The target is a TF-B3 domain-containing protein from Acer.

Target sequence: MASIFTKPLSKTDVSHRLAIPSKKLNEITTLSLGKKVRIPVIDATGRQWSFLLSTRNKGKFLKPVISGKEWLEFVKKKQLRKGDYITLCRETNQNKEVRFRIGIKYTGISIVLFGATIRTS

Starting nanobody, numbered sequentially along the chain: EVQLQESGGGLVQAGGSLRLSCAASGSIVSNNLMGWYRQAPGKQREVVAVIFINGGTNYVDSVKGRFTISRDNAKNTVYLQMNSLKPEDTAVYYCNVIPDPDEEPYEWGKGTLVTVSS

In silico complex, binder last:
């Protein structure tokens, strides 16, 4: 398993869409510029998410993002906030299949209640 | 002041070839994801080709197989070899970095005009 990137989440990342470091795009997809693709990403609980990756080619720059309903639901379910960290990882199994995993590092205060993490800050 | 200078444009008949050059100051090319952009009249500037720090390349579909981006890190220069040119490739071509979210781009150069006649 190899880390592709780790980044702190911005306000826009949690409210609208996750900005992907452009320098790392070719570690995620070989899709032509300006296209969209759904990528399956597995979280720490084993749940698979179908994130929409687009390589937006409008305005002055290439702006790769993960967006859409699945991303916003992930943010909500994981209680992600500005300043939390995410790590996107790539792994290749024995069958040469590529899988993506997403990890979270919370930077606020939290407690565990009845096996659930509850964020207090 | 001016950190990116494009050259190599011109008038060419459809099916022809041109090679664009982007001379950059410092070590801009080796340290960044570099891109060639184009802006046709009345349209937004768009990225058509990129070269990653590790040397990998990618393209928009409309130029894939016809355009090749390359670089010479020692000369701090990026190139765009354009083959099998079509009238729809007519545009002003620019080079710049492709910034990550927290990065600022360099000031745009004047660009270099490519005109493809039918």
């Amino acid at each position: 398993m190899a880390s592709i990137f780790t980044k702190p989440l911005s306000k826009t990342d949690v409210s609208h869409r996750l900005a992907i470091p452009s320098k790392k795009l070719n570690e995620i997809t070989t899709l032509s510029l300006g296209k969209k693709v759904r990528i399956p990403v597995i979280d720490a609980t084993g749940r698979q998410w179908s994130f929409l990756l687009s390589t937006r080619n409008k305005g002055k720059f290439l702006k790769p993002v993960i967006s859409g309903k699945e991303w916003l639901e992930f943010v909500k379910k994981k209680q992600l906030r500005k300043g939390d960290y995410i790590t996107l990882c790539r792994e290749t199994n024995q069958n040469k299949e590529v899988r993506f995993r997403i990890g979270i590092k919370y930077t606020g205060i939290s407690i565990v209640l009845f096996g659930a993490t509850i964020r207090t800050s | 002041e001016v950190q990116l200078q494009e050259s190599g444009g011109g008038l060419v008949q459809a099916g022809g070839s041109l090679r664009l050059s982007c001379a950059a100051s410092g070590s801009i090319v080796s340290n960044n994801l570099m891109g060639w952009y184009r802006q046709a009249p009345g349209k937004q500037r768009e990225v058509v080709a990129v070269i990653f720090i590790n040397g990998g390349t990618n393209y928009v579909d409309s130029v894939k197989g016809r355009f090749t981006i390359s670089r010479d890190n020692a000369k701090n220069t990026v190139y765009l070899q354009m083959n099998s040119l079509k009238p729809e490739d007519t545009a002003v071509y620019y080079c710049n970095v492709i910034p990550d979210p927290d990065e600022e781009p360099y000031e745009w150069g004047k660009g270099t005009l490519v005109t493809v006649s039918s």

All structures and binding outcomes here are computed predictions, and none comes from an experiment.

## Trial 1

The binder changes Ile53→Tyr/Ile98→Phe score far below the starting design, which remains the incumbent. Ile53 in CDR2 rests against the target's Lys23, and Ile98 in CDR3 against its Leu62. With aromatic rings at both positions, the model cannot place the binder reliably. Crowding is plausible, though either ring could be responsible.

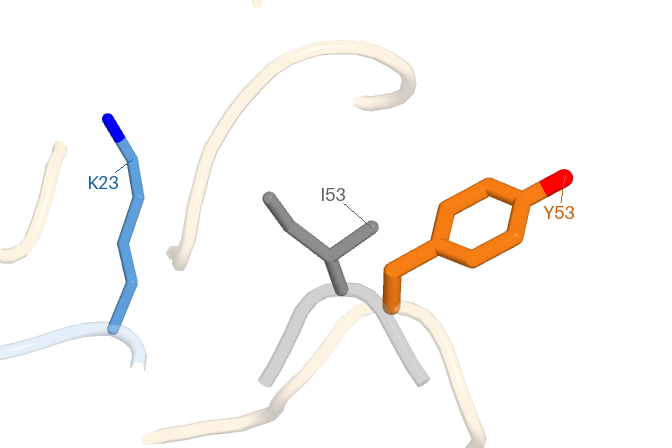
Ile53→Tyr, overlaid on the earlier pose beside target Lys23, with the old side chain gray, the new one orange and the target blue. Here and below, any dashes link polar atoms that lie close in one sampled model; the text follows the consensus of the predictions, so the two can differ.

## Trial 2

With Asn58→Ser/Asp100→Glu, the modelled interaction gets stronger, and this variant becomes the incumbent. In CDR2, Ser58 keeps the contact with target Leu33 but gives up asparagine's hydrogen bond to the backbone of target Leu31.

In CDR3, Glu100 retains the hydrogen bonds to the target backbone at Ser22 and Lys23. It loses the salt bridge to Lys23 but adds packing and another hydrogen bond at Ser22, perhaps through its longer reach. Binder Glu104 also gains a salt bridge with target Lys60. Neither change can be credited alone.

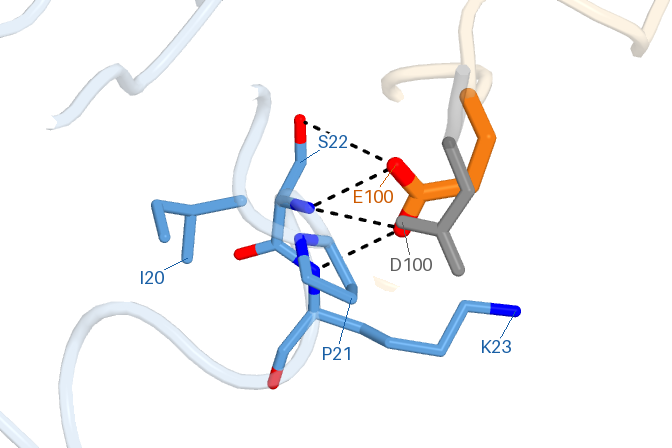
Asp100→Glu beside target Ile20, Pro21, Ser22 and Lys23.

## Trial 3

Leu33→Ile/Glu100→Asp scores far below the incumbent. The binder's own Leu33, in CDR1, lies against target Ser22 and Lys23, the residues Glu100 also holds. No dependable binding pose emerges. Aspartate was accommodated in the starting design, so the trouble may be isoleucine's branch close to the backbone, or the combination.

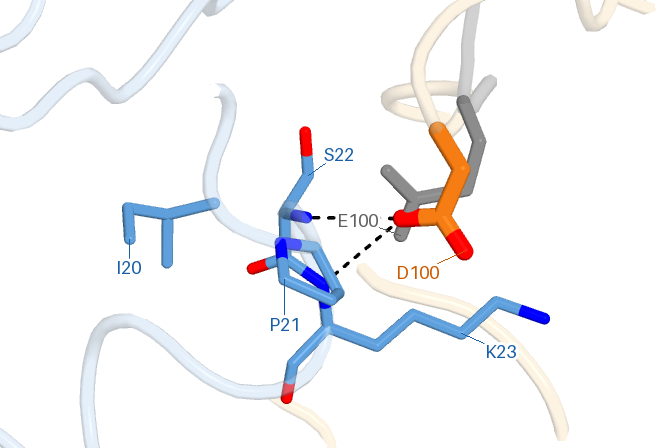
Glu100→Asp with the target stretch from Ile20 to Lys23.

## Trial 4

Ser58→Gly/Glu100→Arg makes the modelled interaction much weaker, leaving the binder's placement uncertain. Glycine removes the side chain that touched target Leu33. Arginine puts a positive charge where a carboxylate accepted hydrogen bonds from the target backbone, beside Lys23 and Lys24. That looks like a chemical mismatch, although it is not tested separately.

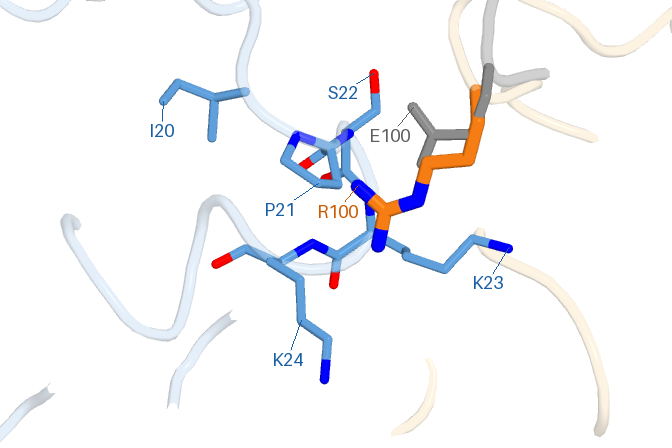
Glu100→Arg, overlaid on the earlier pose near target Ser22, Lys23 and Lys24.

## Trial 5

Leu33→Ala/Ile53→Pro/Pro105→Ile scores above the incumbent and replaces it. Binder Ala33 only grazes target Ser22 and Lys23, where leucine packed. Pro53, however, settles against Lys23, while Ile53 had no consistent contact in the outgoing design.

In CDR3, Ile105 meets target Phe61, whereas proline lay against Lys60. Framework Tyr37 also returns to Phe61, which it touched in the starting design, and framework Val47 reaches target Leu33. Better nonpolar packing may outweigh the hydrogen bonds lost from binder Tyr37 and Glu100.

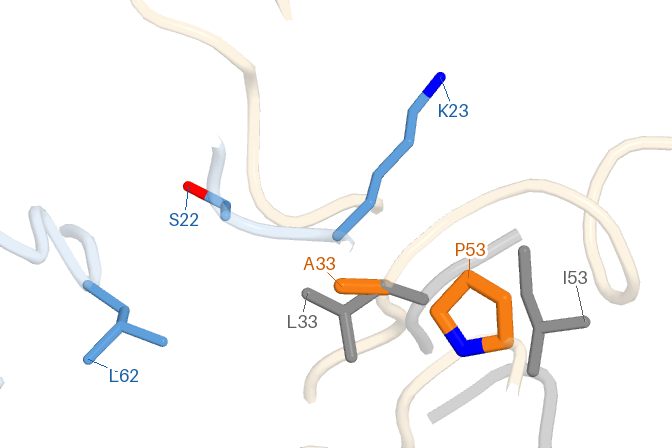
Leu33→Ala and Ile53→Pro near target Ser22, Lys23 and Leu62.

## Trial 6

After Gly56→Phe/Ile105→Pro, the modelled interaction is weaker, so the incumbent stays. Gly56 in CDR2 hardly reaches target Asn26. Phenylalanine packs against it, but binder Asn54 stops doing so, suggesting that the ring displaces a neighbour. Pro105 keeps the contact with target Phe61, although framework Trp108 loses its own. Binder Pro101 picks up target Ala19, without rescuing the pair.

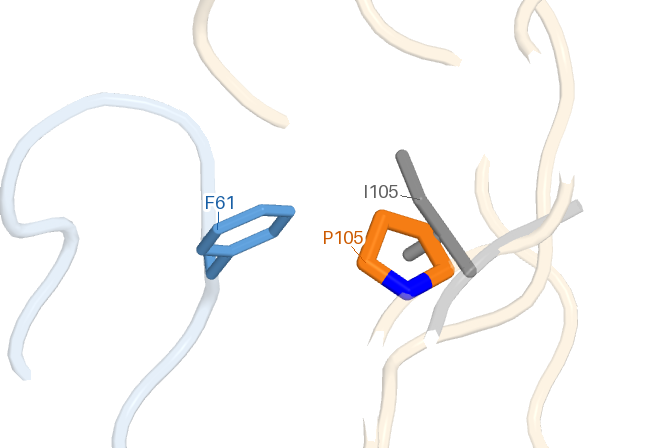
Ile105→Pro next to target Phe61.

## Trial 7

Phe52→Tyr/Tyr59→Ile/Glu100→Gly falls far below the incumbent, with no trustworthy pose. In CDR2, Phe52 sits among target Lys23, Leu25, Asn26 and Leu62, while Tyr59 forms a backbone-to-backbone hydrogen bond with target Leu33. Glycine at 100 removes the carboxylate that holds target Ser22 and Lys23. That loss is a likely cost, but the added hydroxyl at 52 or the branched residue at 59 could also matter.

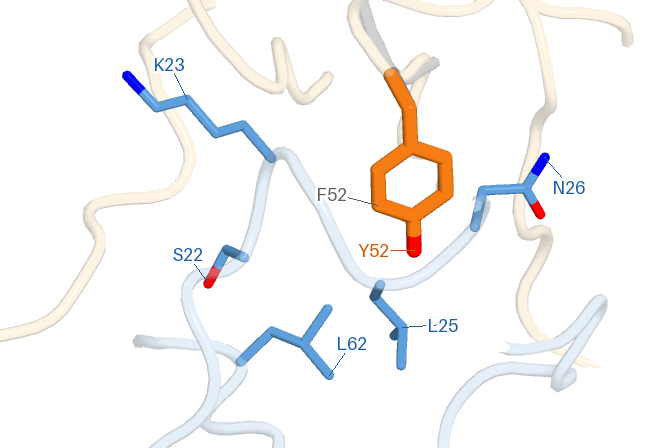
Phe52→Tyr among target Ser22, Lys23, Leu25, Asn26 and Leu62.

## Trial 8

The modelled interaction becomes much weaker with Gly56→Tyr/Thr57→Glu. Both original CDR2 residues only brush target Asn26, yet the variant finds no convincing pose. The contacts do not explain this. Glycine allows backbone angles that are difficult for other residues, so Gly56 may help shape the loop.

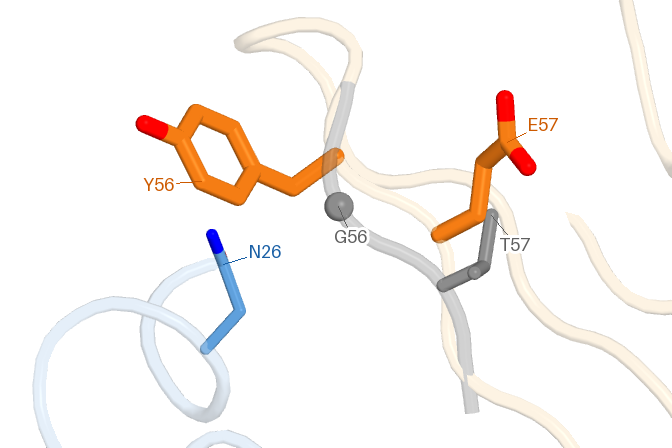
Gly56→Tyr and Thr57→Glu near target Asn26.

## Trial 9

Val50→Ile/Asn54→Ser/Glu100→Asp scores far below the incumbent, and the model cannot settle on a complex. In CDR2, Val50 packs against target Leu33, and Asn54 both touches and hydrogen-bonds to target Asn26. Isoleucine adds bulk at the first contact, while serine and aspartate shorten the side chains reaching target Asn26 and Ser22. Individually conservative changes may together disturb too much of the fit.

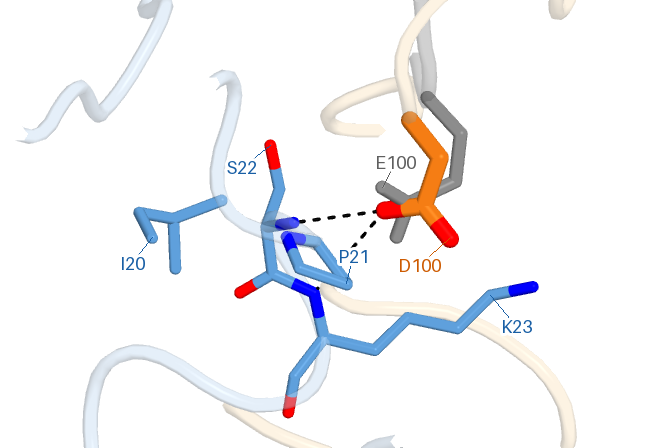
Glu100→Asp alongside target Pro21, Ser22 and Lys23.

## Trial 10

Phe52→Tyr/Gly56→Leu leaves the modelled interaction much weaker. Tyr52 still meets target Lys23, Leu25 and Asn26, but no longer Leu62. Leu56 presses against target Asn26, and binder Asn54 loses its packing there, just as it did with Phe56. Bulk at 56 has accompanied a decline each time, though the tyrosine's hydroxyl may also suit its partly nonpolar surroundings poorly.

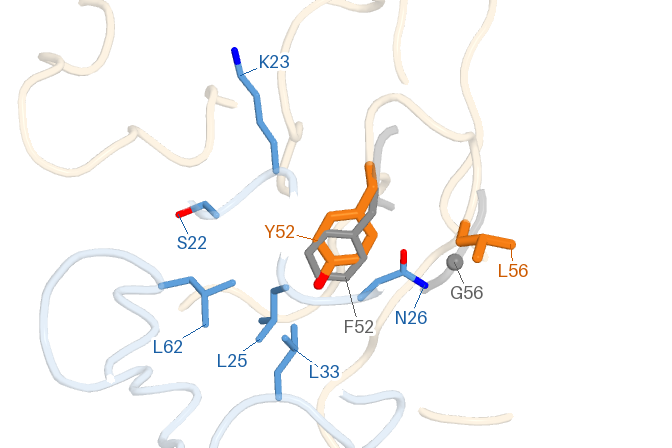
Phe52→Tyr and Gly56→Leu with target Lys23, Leu25, Asn26 and Leu62.

## Trial 11

Pro53→Val/Pro99→Gln scores far below the incumbent. Val53 does not maintain proline's contact with target Lys23. In CDR3, Gln99 still touches target Phe61, but the backbone hydrogen bond to Ser22 disappears. Binder Tyr37, Asn54 and Ile98 also lose packing, and new contacts elsewhere do not compensate. Proline restricts backbone motion, so these two may hold their loops in shapes that fit the target.

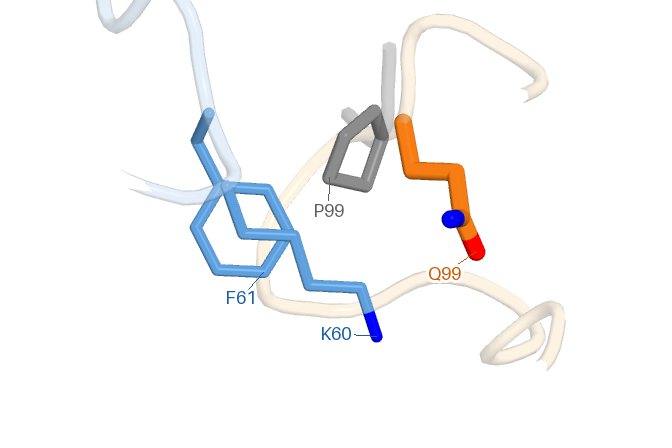
Pro99→Gln beside target Lys60 and Phe61.

## Trial 12

Asn32→Arg/Ile105→Pro strengthens the modelled interaction and becomes the incumbent. In CDR1, Asn32 just skims target Lys23, and arginine has no lasting target contact. Pro105 preserves the packing against target Phe61. The visible gain is at binder Pro101, which now lies against target Ala19, Ile20 and Pro21.

Pro101 also gained Ala19 when Pro105 returned in trial 6, hinting that this proline helps position CDR3. That variant's decline may therefore reflect Phe56. Any contribution from Arg32 is unexplained by the contacts.

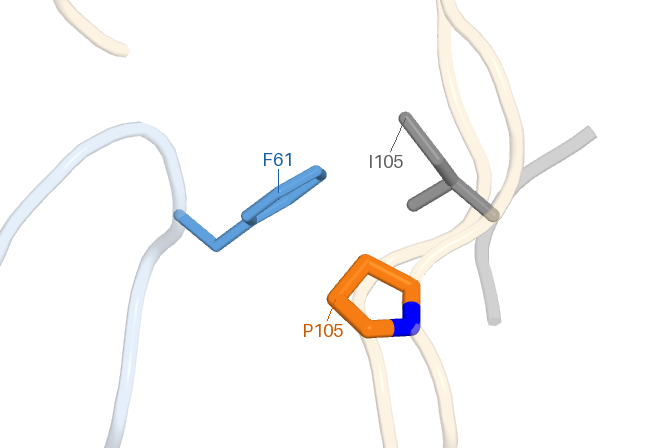
Ile105→Pro against target Phe61.

## Trial 13

Phe52→Trp/Tyr59→Asn scores below the incumbent. Trp52 touches target Leu25 and Asn26, as phenylalanine does, so the larger ring finds no new partner. Asn59 keeps the hydrogen bond to target Leu33, which uses only backbone atoms. Framework Lys64 loses its hydrogen bond to target Ser32, while binder Ile98 and Glu100 gain bonds to Ser22. These mixed shifts offer no clear explanation.

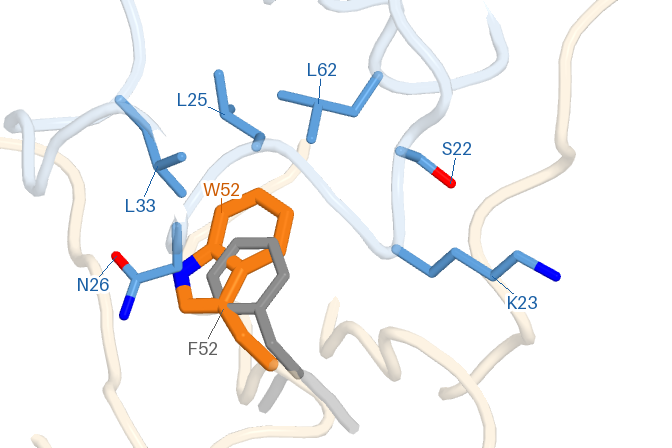
Phe52→Trp near target Lys23, Leu25, Asn26 and Leu33.

## Trial 14

With Val50→Asp/Pro101→Tyr, the modelled interaction is much weaker and no reliable pose remains. Aspartate brings a charge to the nonpolar contact between Val50 and target Leu33, where shedding water would be costly. Tyrosine replaces the compact proline lying along target Ala19, Ile20 and Pro21 with a large, protruding ring. Either could spoil the fit.

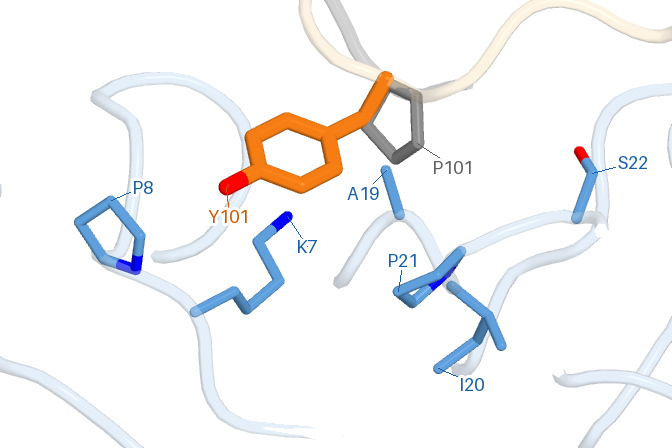
Pro101→Tyr, overlaid on the earlier pose near target Lys7, Ala19, Ile20 and Pro21.

## Trial 15

Ala33→Leu/Ser58→Asn, which restores two starting residues, scores below the incumbent. Binder Leu33 packs against target Ser22 and Lys23 again, and Asn58 regains its hydrogen bond to the backbone of target Leu31. Framework Arg45 and Val47 add backbone bonds to target Gly59 and Asn57, while binder Ile98 loses its packing on Ser22. Extra contacts are no guarantee of a better prediction, and the smaller residues may let the surfaces sit together more comfortably.

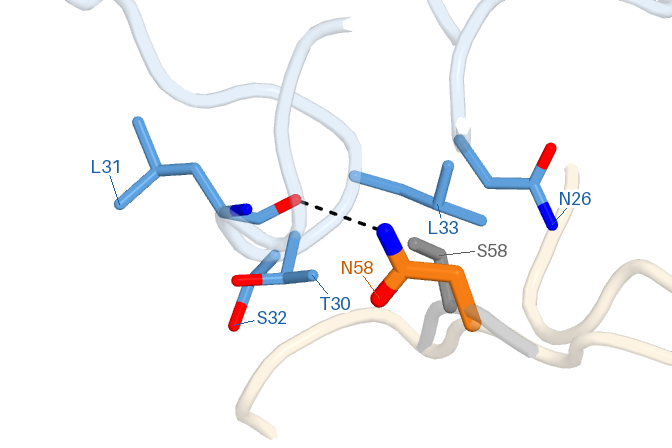
Ser58→Asn with target Asn26, Thr30, Leu31 and Leu33.

## Trial 16

Asn31→Glu/Ser58→Arg makes the modelled interaction much weaker. In CDR1, Glu31 remains as marginal to target Lys23 as asparagine was, forming no salt bridge. Arg58 keeps the contact with target Leu33, adds packing against Thr30, and hydrogen-bonds to Asn26 and the Thr29 backbone. Those contacts do not account for the drop, though confining a long, charged side chain could cost more than they return.

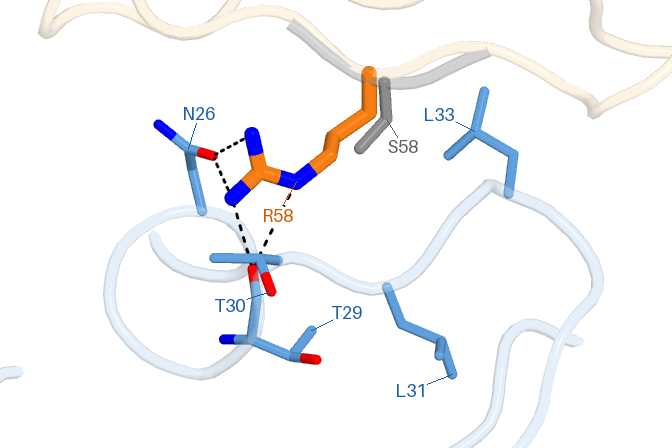
Ser58→Arg among target Asn26, Thr29, Thr30, Leu31 and Leu33.

## The resulting design

The best design is the incumbent from trial 12, carrying Asn32→Arg/Leu33→Ala/Ile53→Pro/Asn58→Ser/Asp100→Glu, with position 105 back at its original proline. It scores far above the start, and its interface is predicted with confidence.

Final sequence: EVQLQESGGGLVQAGGSLRLSCAASGSIVSNRAMGWYRQAPGKQREVVAVIFPNGGTSYVDSVKGRFTISRDNAKNTVYLQMNSLKPEDTAVYYCNVIPEPDEEPYEWGKGTLVTVSS

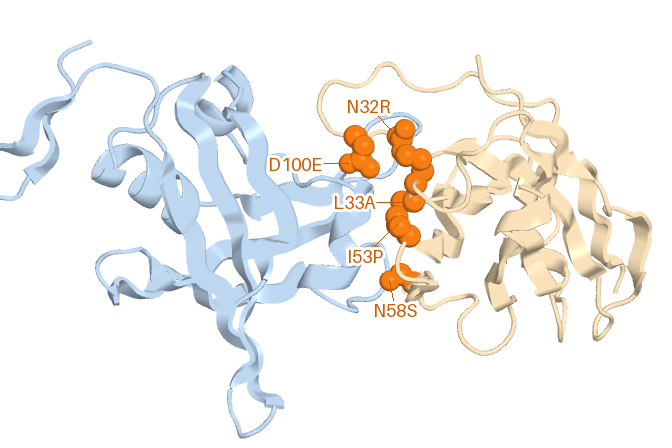
The whole final complex, with the target pale blue, the binder pale orange and side chains that differ from the start as orange spheres.

## What this target wants

Along the target stretch from Ala19 to Asn26, the predictions favor a close fit with well-placed hydrogen bonds. Binder Glu100 supplies a carboxylate for the backbone of Ser22 and Lys23, with compact, nonpolar Ile98, Pro99, Pro101 and Pro53 packing nearby. Binder Phe52 covers target Leu25 and Asn26, and the Asn54 amide bonds to Asn26.

Two hydrophobic target residues call for nonpolar cover. Leu33 is surrounded by binder Val47, Val50 and Val60, along with the small Ser58 and a backbone bond from Tyr59. At its edge, binder Asp61 and Lys64 bond to target Ser32, and Asp61 pairs with target Lys35. Target Phe61 is met by the rings of binder Tyr37, Pro99, Pro105 and Trp108.

Because changes always came in groups, preferences at single positions remain inferences. The predictions favor keeping binder positions 33 and 58 small, glycine at 56, phenylalanine at 52, glutamate at 100 and the prolines in both loops. They disfavor large rings at 53, 98 or 101, a charge at 50, and bulk that adds contacts at a neighbour's expense.